Fitting an antibody Fv to a RelE/ParE family toxin

The starting design was an antibody Fv that lay across a type II toxin-antitoxin system RelE/ParE family toxin from Chitinophagaceae, its light chain on the helices and its heavy chain mainly on the strands and an adjoining loop. Every structure and outcome here was a model's prediction, plausible but unverified by experiment.

Target sequence: MALEVILKKRFLNKLTKTLAYLEKEWTHEVAVGFLQKIERRLDQLSKQPYLGAPSSKVKNIRAILITKHNKMYYKVMGKYIFILNMYDTRINPSKNPY

Starting design, numbered sequentially along each chain: VH: QVQLQESGAEVMKPGASVKISCKATGYSITGPAMEWVKQRPGHGLEWIGEIDPDDGDIYYNEKFKGKATFTADTSSNTAYMQLSSLTSEDSAVYYCARNTLSGAYWGQGTTLTVSS VL: DIELTQSPATLSVTPGDSVSLSCRASQSIGMNLHWYQQKSHESPRLLIKYAFQLISGIPSRFSGSGSGTDFTLSINSVETEDFGMYFCQQRQSDVITFGGGTKLEIK

This is the structural model for those sequences.
């Protein structure tokens, strides 16, 4: 049975900034493609909530790749999946709290 | 299966206060943020703000600071908006709504009429 | 605040016509533009998110396009159930705003 996906504000803010960056520095089509990858990952997680790898830094938090350059961090809570944040895989590890 | 049930229509006098409730069923209000929207004929839809009961964050549109106050009661799965110092400009339909990116669920609307 | 200007204010059509509704933002909002339908005596219903993503359950005759400041909602072959108000909404800024709406009415 699929779990309900809840998007937290930090994730939404990061998504907004990422889409704006892609639109400005690349193309509209690139930004569209990224959003479609997000939607595909959310659908996957709703059906397979434990697909992502556990975080080494924080208990009960998991990560899944959106692209080779972006990870999405989430937790499973009952019948819900909370999408907490998104980080570029190339950032300094010390700046990634997960 | 997700439903947002608002309290019934209100008729109030200028200067009074009113508290509109929004009861959620089919999900916990501690999950997604709850938004509030005002609709008047000729003024369209105005976003009042939002409350995230999970972390306690509240954001108000500057136009409604001092007018609207958001609270939530997680034990009854109900969000509230209080409107104070009512004037005829507050006569409107008020909606509660759940975050549109994760799904768009709106209450049925609460009609508020402020008249002397 | 980011102002959204919708045009036309009213669009009178016959079922079967194809139509386009415009929404223009006062500054770039990328693709963070969403479309709602509101029928008489009903609450708003989300049709399209992020300018072009059709919400599950919404008929494929609806589509959205645009980015930056100019956005369009298109309805191919309007059906009688489509008459009502249409609003655009931006979520780019901290203060969410809506357009003034376009009324789609029967000719």
């Amino acid at each position: 049975m699929a779990l309900e996906v809840i998007l937290k504000k930090r994730f939404l803010n990061k998504l907004t900034k990422t889409l704006a960056y892609l639109e400005k520095e690349w193309t509209h089509e690139v930004a569209v493609g990224f959003l479609q990858k997000i939607e595909r990952r959310l659908d996957q997680l709703s059906k397979q909530p434990y697909l992502g790898a556990p975080s080494s830094k924080v208990k009960n938090i998991r990560a899944i790749l959106i692209t080779k350059h972006n990870k999405m961090y989430y937790k499973v809570m009952g019948k819900y999946i909370f999408i907490l944040n998104m980080y570029d895989t190339r950032i300094n590890p010390s700046k990634n709290p997960y | 299966q997700v439903q947002l049930q608002e309290s019934g229509a209100e008729v109030m006098k200028p200067g009074a206060s009113v508290k509109i409730s929004c009861k959620a069923t089919g999900y916990s209000i501690t999950g997604p943020a709850m938004e509030w929207v005002k609709q008047r004929p000729g003024h369209g839809l105005e976003w009042i703000g939002e409350i995230d009961p999970d972390d306690g964050d509240i954001y108000y549109n500057e136009k409604f600071k001092g007018k609207a106050t958001f609270t939530a009661d997680t034990s009854s799965n109900t969000a509230y908006m209080q409107l104070s110092s009512l004037t005829s400009e507050d006569s409107a339909v008020y909606y509660c709504a759940r975050n549109t990116l994760s799904g768009a669920y709106w209450g049925q609307g609460t009609t508020l009429t402020v008249s002397s | 605040d980011i102002e959204l200007t919708q045009s036309p204010a009213t669009l009178s059509v016959t079922p079967g016509d194809s139509v386009s509704l415009s929404c223009r933002a006062s500054q770039s909002i990328g693709m963070n533009l969403h479309w709602y339908q509101q029928k008489s005596h009903e609450s708003p219903r989300l049709l399209i998110k992020y300018a072009f993503q059709l919400i599950s359950g919404i008929p494929s005759r609806f589509s959205g396009s645009g980015s930056g400041t100019d956005f369009t909602l298109s309805i191919n072959s309007v059906e009688t159930e489509d008459f009502g108000m249409y609003f655009c909404q931006q979520r780019q800024s901290d203060v969410i705003t809506f357009g003034g709406g376009t009324k789609l009415e029967i000719k």

Heavy-chain Glu50, Asp52 and Asp54 formed salt bridges with the target's Lys9 and Lys8, and heavy-chain Arg98 with its Glu4. Light-chain Met31, Tyr50 and Phe52 covered a hydrophobic patch made by target Leu19, Ala31, Val32 and Leu35. Each mutant was built on the best design so far, which I will call the parent.

The first mutant, with phenylalanine in place of heavy-chain Ser102 and tyrosine in place of light-chain Met31, was predicted to bind far worse than the parent. The serine had grazed target Val5, while the methionine had nestled against Leu19, Ala31 and Val32. The mutant had no reliable pose, so crowding by either ring was only a guess.

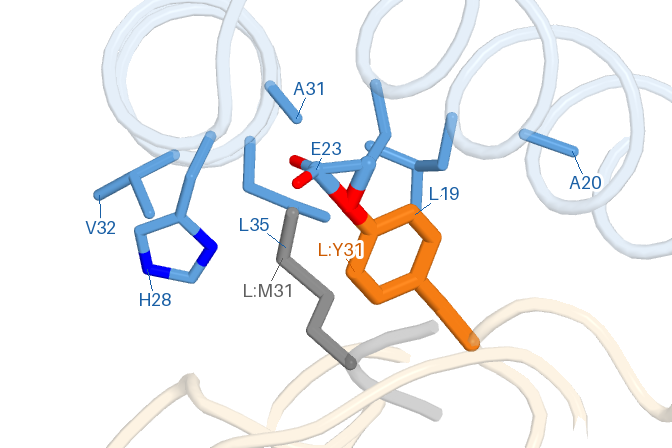
Tyrosine (orange) in place of light-chain Met31 (gray), with target residues in blue, including Leu19, Ala31 and Val32. Here and below, any dashes link polar atoms that lie close in one sampled model; the text counts only contacts that most of the models share.

With serine in place of heavy-chain Gly26 and lysine in place of light-chain Asn32, predicted affinity fell sharply. The glycine had only brushed target Tyr80, but the asparagine had hydrogen-bonded to Thr16. A long, charged lysine might have suited that spot poorly, though the model could not place this mutant with confidence.

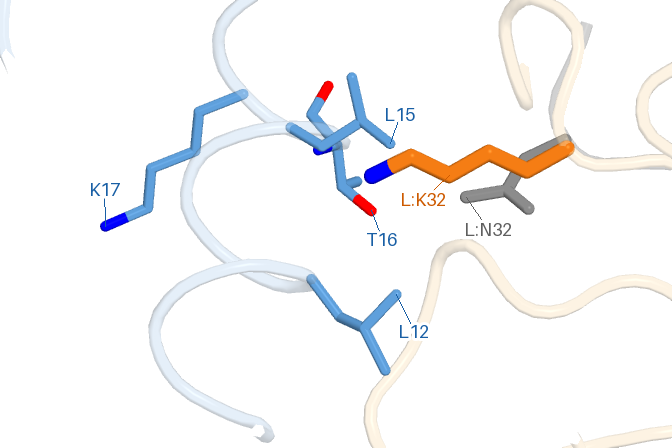
Lysine in place of light-chain Asn32, overlaid on the parent's pose, near target Leu12, Leu15, Thr16 and Lys17.

The computed effect of arginine in place of light-chain Asn32 and leucine in place of light-chain Lys49 was a large loss of binding. Both original residues had polar partners on the target, Thr16 and Glu39 respectively, and leucine could not form the lysine's salt bridge. Again the pose was uncertain.

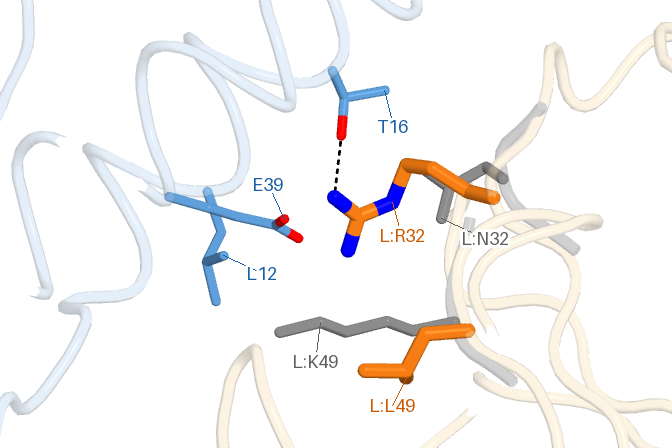
Arginine and leucine in place of light-chain Asn32 and Lys49, with target Leu12, Thr16 and Glu39.

A sequence with phenylalanine in place of both heavy-chain Gly31 and light-chain Met31, plus asparagine in place of light-chain Lys49, was expected to bind much more loosely. The glycine had skimmed target Ile6, Lys8 and Phe82, perhaps leaving little room for a ring. The flexible methionine and the charge facing Glu39 went too, and no dependable pose emerged to apportion blame.

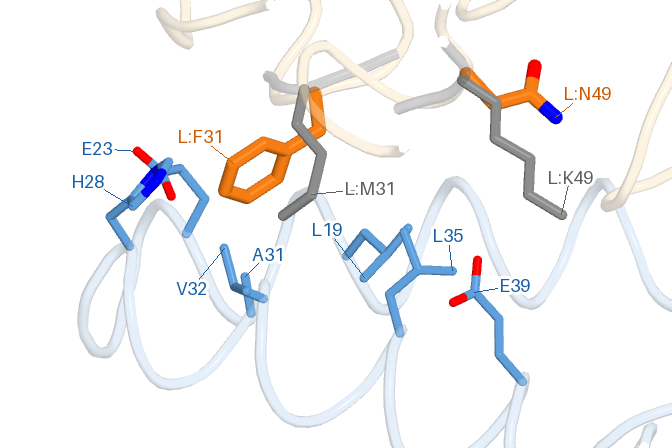
Phenylalanine and asparagine in place of light-chain Met31 and Lys49, with target residues including Leu19, Val32 and Glu39.

Histidine in place of light-chain Asn32, on its own, was predicted to bind worse than the parent. Its pose was unsettled, but here the loss belonged to one mutation. Taken with the lysine and arginine mutants, it suggested that a compact amide suited the hydrogen bond to target Thr16 better than anything larger.

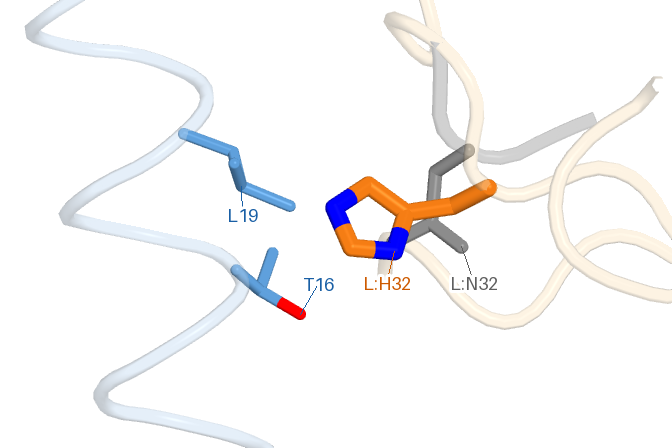
Histidine in place of light-chain Asn32, beside target Thr16 and Leu19.

Asparagine in place of heavy-chain Gly31 and glutamate in place of heavy-chain Asp54 lowered predicted affinity. Glutamate kept the charge that had paired with target Lys8 but lengthened its reach, while asparagine put a polar group near hydrophobic Ile6 and Phe82. Either might have mattered, and there was no trustworthy pose to consult.

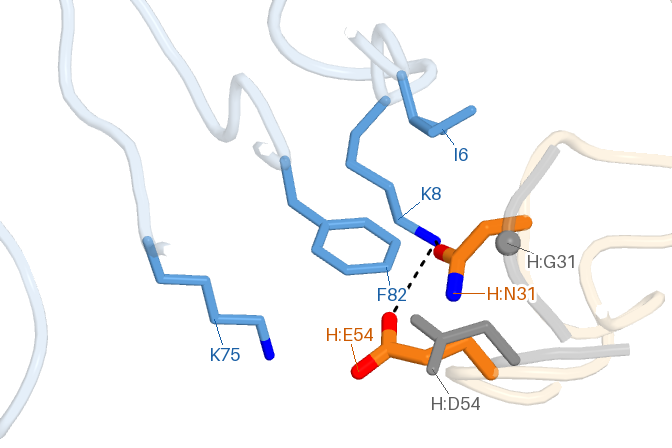
Asparagine and glutamate in place of heavy-chain Gly31 and Asp54, with target Ile6, Lys8, Lys75 and Phe82.

The effect of serine in place of light-chain Gly30 was an improvement in modelled binding. Glycine had made no lasting contact, whereas serine rested against target Ala20 and hydrogen-bonded to Glu23. Neighbouring light-chain Met31 also picked up His28. A small hydroxyl apparently fitted well between a methyl group and a carboxylate, and this mutant became the parent.

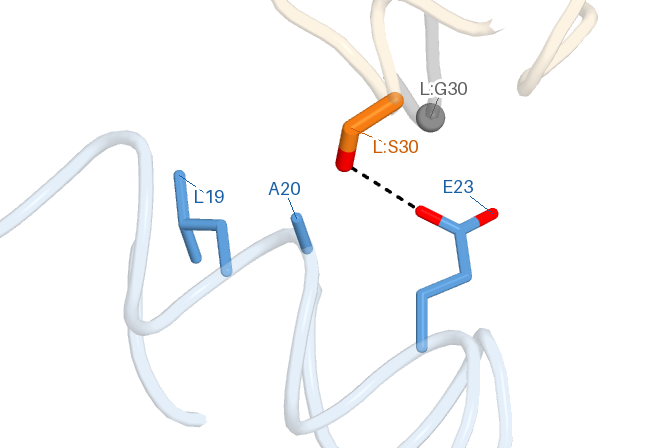
Serine in place of light-chain Gly30, with target Leu19, Ala20 and Glu23.

The sequence carrying aspartate in place of light-chain Ser30 and glutamate in place of light-chain Gln53 was predicted to bind far more loosely. Aspartate kept the contact with target Ala20 but lost the hydrogen bond to Glu23. Glutamate still lay on Leu35 but brought its negative charge close to Glu39. Both added acid near acid, so repulsion was a likely cause.

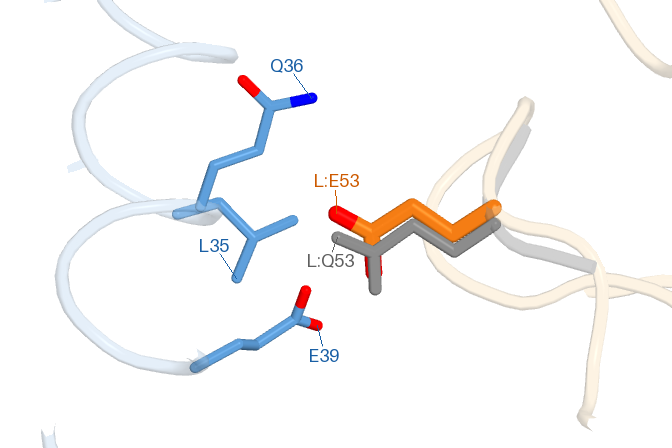
Glutamate in place of light-chain Gln53, with target Leu35, Gln36 and Glu39.

Next, arginine in place of heavy-chain Asn99 and phenylalanine in place of light-chain Gln92 gave a mutant predicted to bind better. The arginine only grazed target Lys9 and Leu12, where asparagine had made no steady contact. The phenylalanine extended the glutamine's packing from Thr16 to Ala20, plausibly covering more nonpolar helix surface. Neither was tested alone, and both were carried forward.

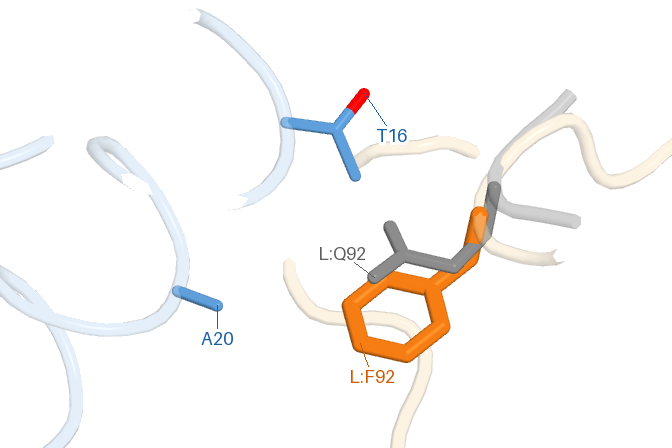
Phenylalanine in place of light-chain Gln92, with target Thr16 and Ala20.

With proline in place of Gly31, valine in place of Asp55 and phenylalanine in place of Tyr59, all heavy-chain residues, computed affinity fell. Proline lost the glycine's light contacts, valine gave up a salt bridge that Asp55 had been making to target Lys8, and phenylalanine scarcely reached Lys9, against which tyrosine had packed. Heavy-chain Ser28 also lost its backbone hydrogen bond to Tyr80. A new contact between heavy-chain Tyr27 and Lys79 evidently did not compensate.

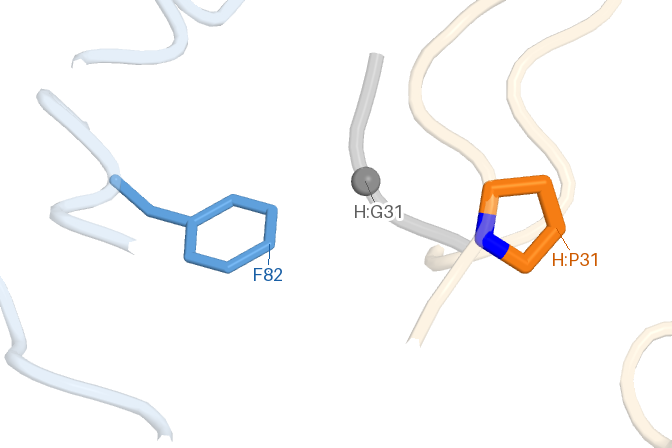
Proline in place of heavy-chain Gly31, with target Phe82.

The predicted effect of aspartate in place of light-chain Ser30 and tyrosine in place of light-chain Phe92 was weaker binding. Aspartate touched target Ala20 and Glu23 but again lacked the serine's hydrogen bond, as expected of one carboxylate facing another. Tyrosine held on to Thr16 but lost Ala20, so either mutation could have contributed.

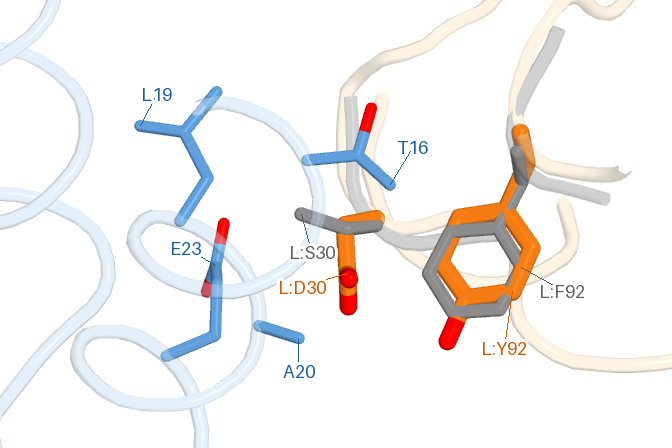
Aspartate and tyrosine in place of light-chain Ser30 and Phe92, with target Thr16, Leu19, Ala20 and Glu23.

A sequence with glutamine in place of heavy-chain Glu50 and valine in place of light-chain Met31 bound much more loosely in the model. Neutral glutamine lost the salt bridge to target Lys9, and heavy-chain Tyr59 slipped off that lysine too. The short valine only brushed Leu19 and His28, abandoning Ala31 and Val32, while light-chain Ser30 lost its hydrogen bond to Glu23. Both chains thus gave up contacts at once.

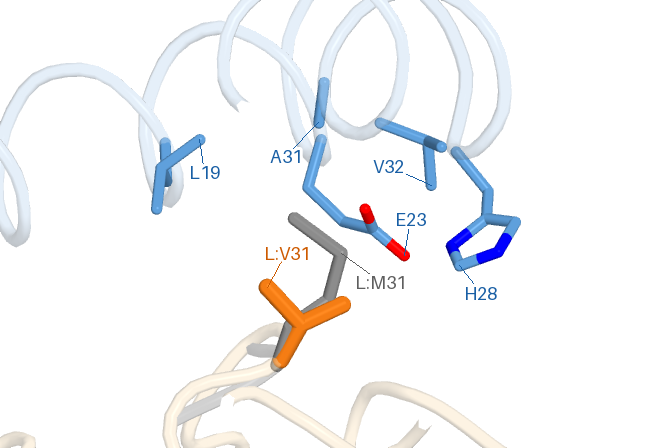
Valine in place of light-chain Met31, with target Leu19, Glu23, His28, Ala31 and Val32.

The mutant with tyrosine in place of heavy-chain Arg99 and phenylalanine in place of heavy-chain Leu101 was predicted to bind about as well as the parent. Tyrosine lost the arginine's faint contacts, while phenylalanine kept the leucine's packing on target Val5 and Leu42 and added Leu7 and Glu39. That site seemed to accept a larger hydrophobic group, but with no net gain the parent stayed.

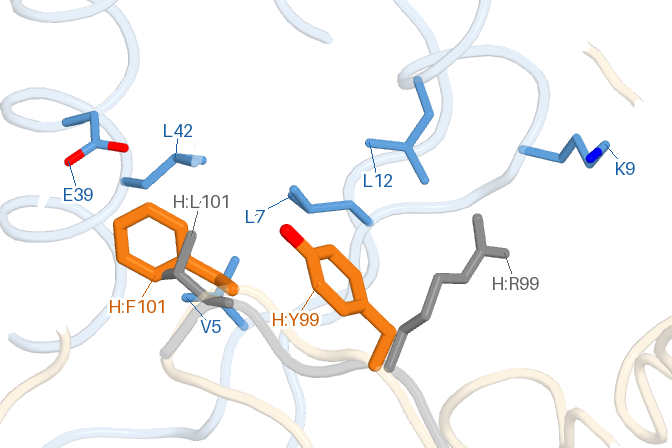
Tyrosine and phenylalanine in place of heavy-chain Arg99 and Leu101, with target Val5, Leu7, Lys9, Leu12, Glu39 and Leu42.

With alanine in place of heavy-chain Gly31 and aspartate in place of heavy-chain Tyr59, predicted affinity rose. The added methyl group turned glancing contacts into packing against target Ile6 and Tyr80. Aspartate exchanged the tyrosine's packing on Lys9 for a salt bridge, joining the acids already gathered around the target's lysines. Both made chemical sense, and they entered the parent together.

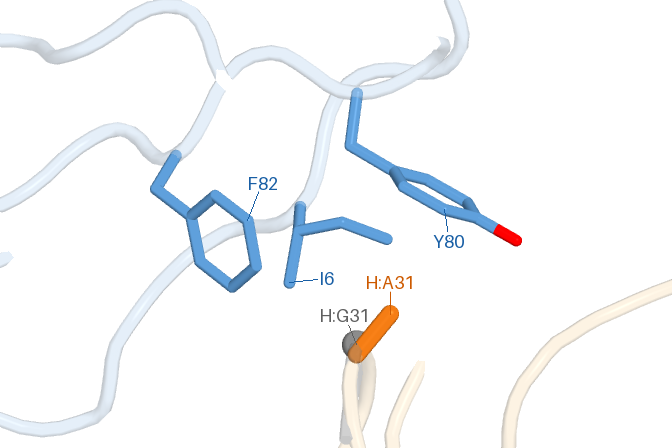
Alanine in place of heavy-chain Gly31, with target Ile6, Tyr80 and Phe82.

Arginine in place of heavy-chain Thr30, tyrosine in place of heavy-chain Asp59 and isoleucine in place of light-chain Met31 together reduced modelled binding. Arginine just reached target Met77 and Phe82, tyrosine lost the hold on Lys9, and isoleucine retained only Leu19 of the methionine's partners. Heavy-chain Arg98 also parted from Glu4. These losses apparently outweighed a new salt bridge from heavy-chain Asp54 to Lys75 and a hydrogen bond from light-chain Gln53 to Glu39.

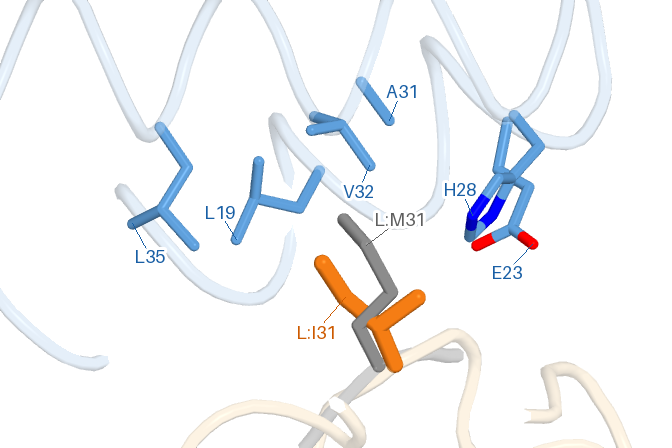
Isoleucine in place of light-chain Met31, with target residues including Leu19, His28, Ala31 and Val32.

The sequence containing isoleucine in place of light-chain Met31 and tyrosine in place of light-chain Phe52 was expected to bind more loosely. Tyrosine left target Val32 to pack against His28 and hydrogen-bond with it. Isoleucine once more reached only Leu19, so neither residue covered Val32. Like valine, it branches near the backbone, and it probably could not follow the methionine's extended path across the patch.

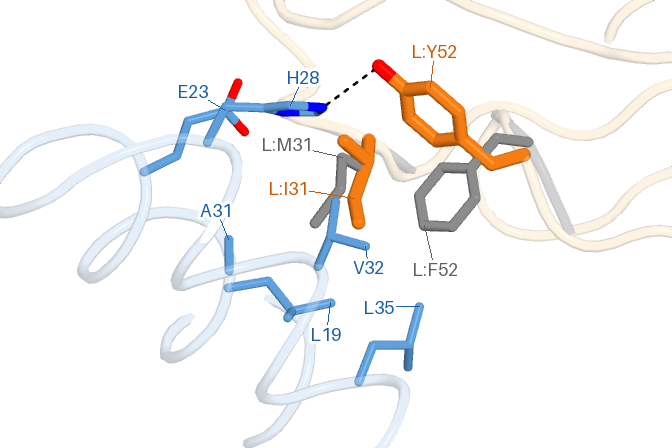
Isoleucine and tyrosine in place of light-chain Met31 and Phe52, with target residues including Leu19, His28 and Val32.

A mutant with arginine in place of heavy-chain Thr30, glycine in place of heavy-chain Pro32 and tyrosine in place of light-chain Ile96 was predicted to bind better than the parent. Their own contacts explained little. Arginine and tyrosine, at positions previously without steady contact, skimmed target Phe82 and Lys9 respectively, and glycine touched Ile6 less than proline had. Elsewhere, heavy-chain Ser28 gained packing on Tyr80 and heavy-chain Asp54 on Phe82, perhaps because the loops had resettled. All three mutations were kept.

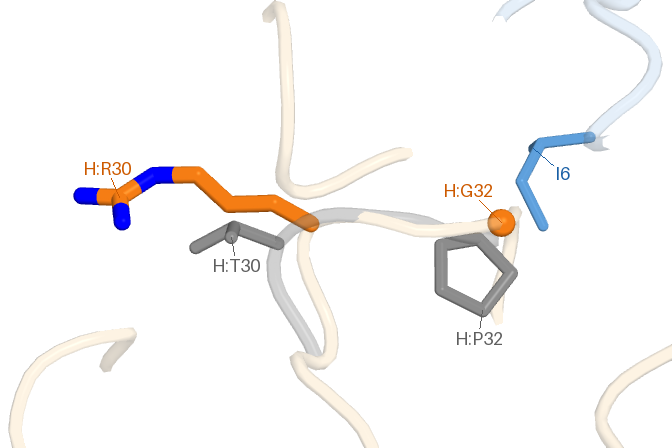
Arginine and glycine in place of heavy-chain Thr30 and Pro32, with target Ile6.

With leucine in place of heavy-chain Ala31 and proline in place of light-chain Phe92, computed affinity fell steeply. Leucine added target Phe82 to the alanine's contacts, but heavy-chain Ser28 lost Tyr80 and heavy-chain Asp54 lost Phe82, as though the extra bulk had pushed them away. Proline hardly touched Thr16 and gave up Ala20, although light-chain Ser30 and Asn32 gained some contact with that helix.

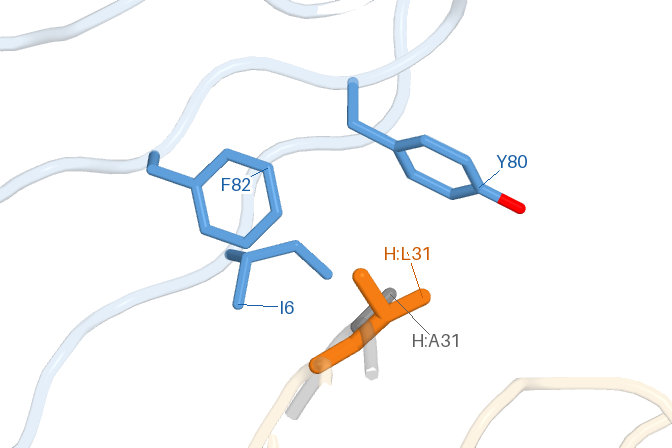
Leucine in place of heavy-chain Ala31, with target Ile6, Tyr80 and Phe82.

The best design overall carried heavy-chain Arg30, Ala31, Gly32, Asp59 and Arg99 with light-chain Ser30, Phe92 and Tyr96. It was predicted to bind far better than the starting design, with a confidently modelled interface.

Final design: VH: QVQLQESGAEVMKPGASVKISCKATGYSIRAGAMEWVKQRPGHGLEWIGEIDPDDGDIDYNEKFKGKATFTADTSSNTAYMQLSSLTSEDSAVYYCARRTLSGAYWGQGTTLTVSS VL: DIELTQSPATLSVTPGDSVSLSCRASQSISMNLHWYQQKSHESPRLLIKYAFQLISGIPSRFSGSGSGTDFTLSINSVETEDFGMYFCQQRFSDVYTFGGGTKLEIK

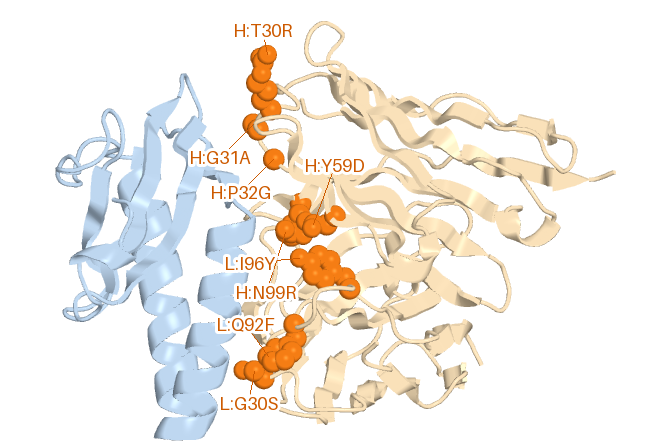
The final complex, with the target in pale blue, the binder in pale orange and side chains that differ from the start as orange spheres.

So what did this target want? Around its Lys8 and Lys9, the predictions favored acids, at heavy-chain positions 50, 52, 54, 55 and 59. Its Glu4 and Glu39 were met by positive charges, heavy-chain Arg98 and light-chain Lys49. On the strands, the favored arrangement put a small alanine at heavy-chain 31 against Ile6 and Tyr80, left heavy-chain Ser28 bonded to Tyr80, and kept a hydrophobic residue at heavy-chain 101 near Val5 and Leu7.

On the helices, the predictions favored a long, unbranched methionine at light-chain 31, supported by aromatic light-chain Tyr50 and Phe52, with light-chain Phe92 over target Thr16 and Ala20. Small neutral hydrogen-bonding groups did the rest, light-chain Ser30 and Ser67 for Glu23 and light-chain Asn32 for Thr16.

The predictions argued against acids facing target Glu23 or Glu39, rings or branched side chains at light-chain 31, larger residues at light-chain 32, and anything beyond alanine at heavy-chain 31. Most of these lessons came from combined mutations, and only the gain from light-chain Ser30 and the loss from light-chain His32 were seen in isolation.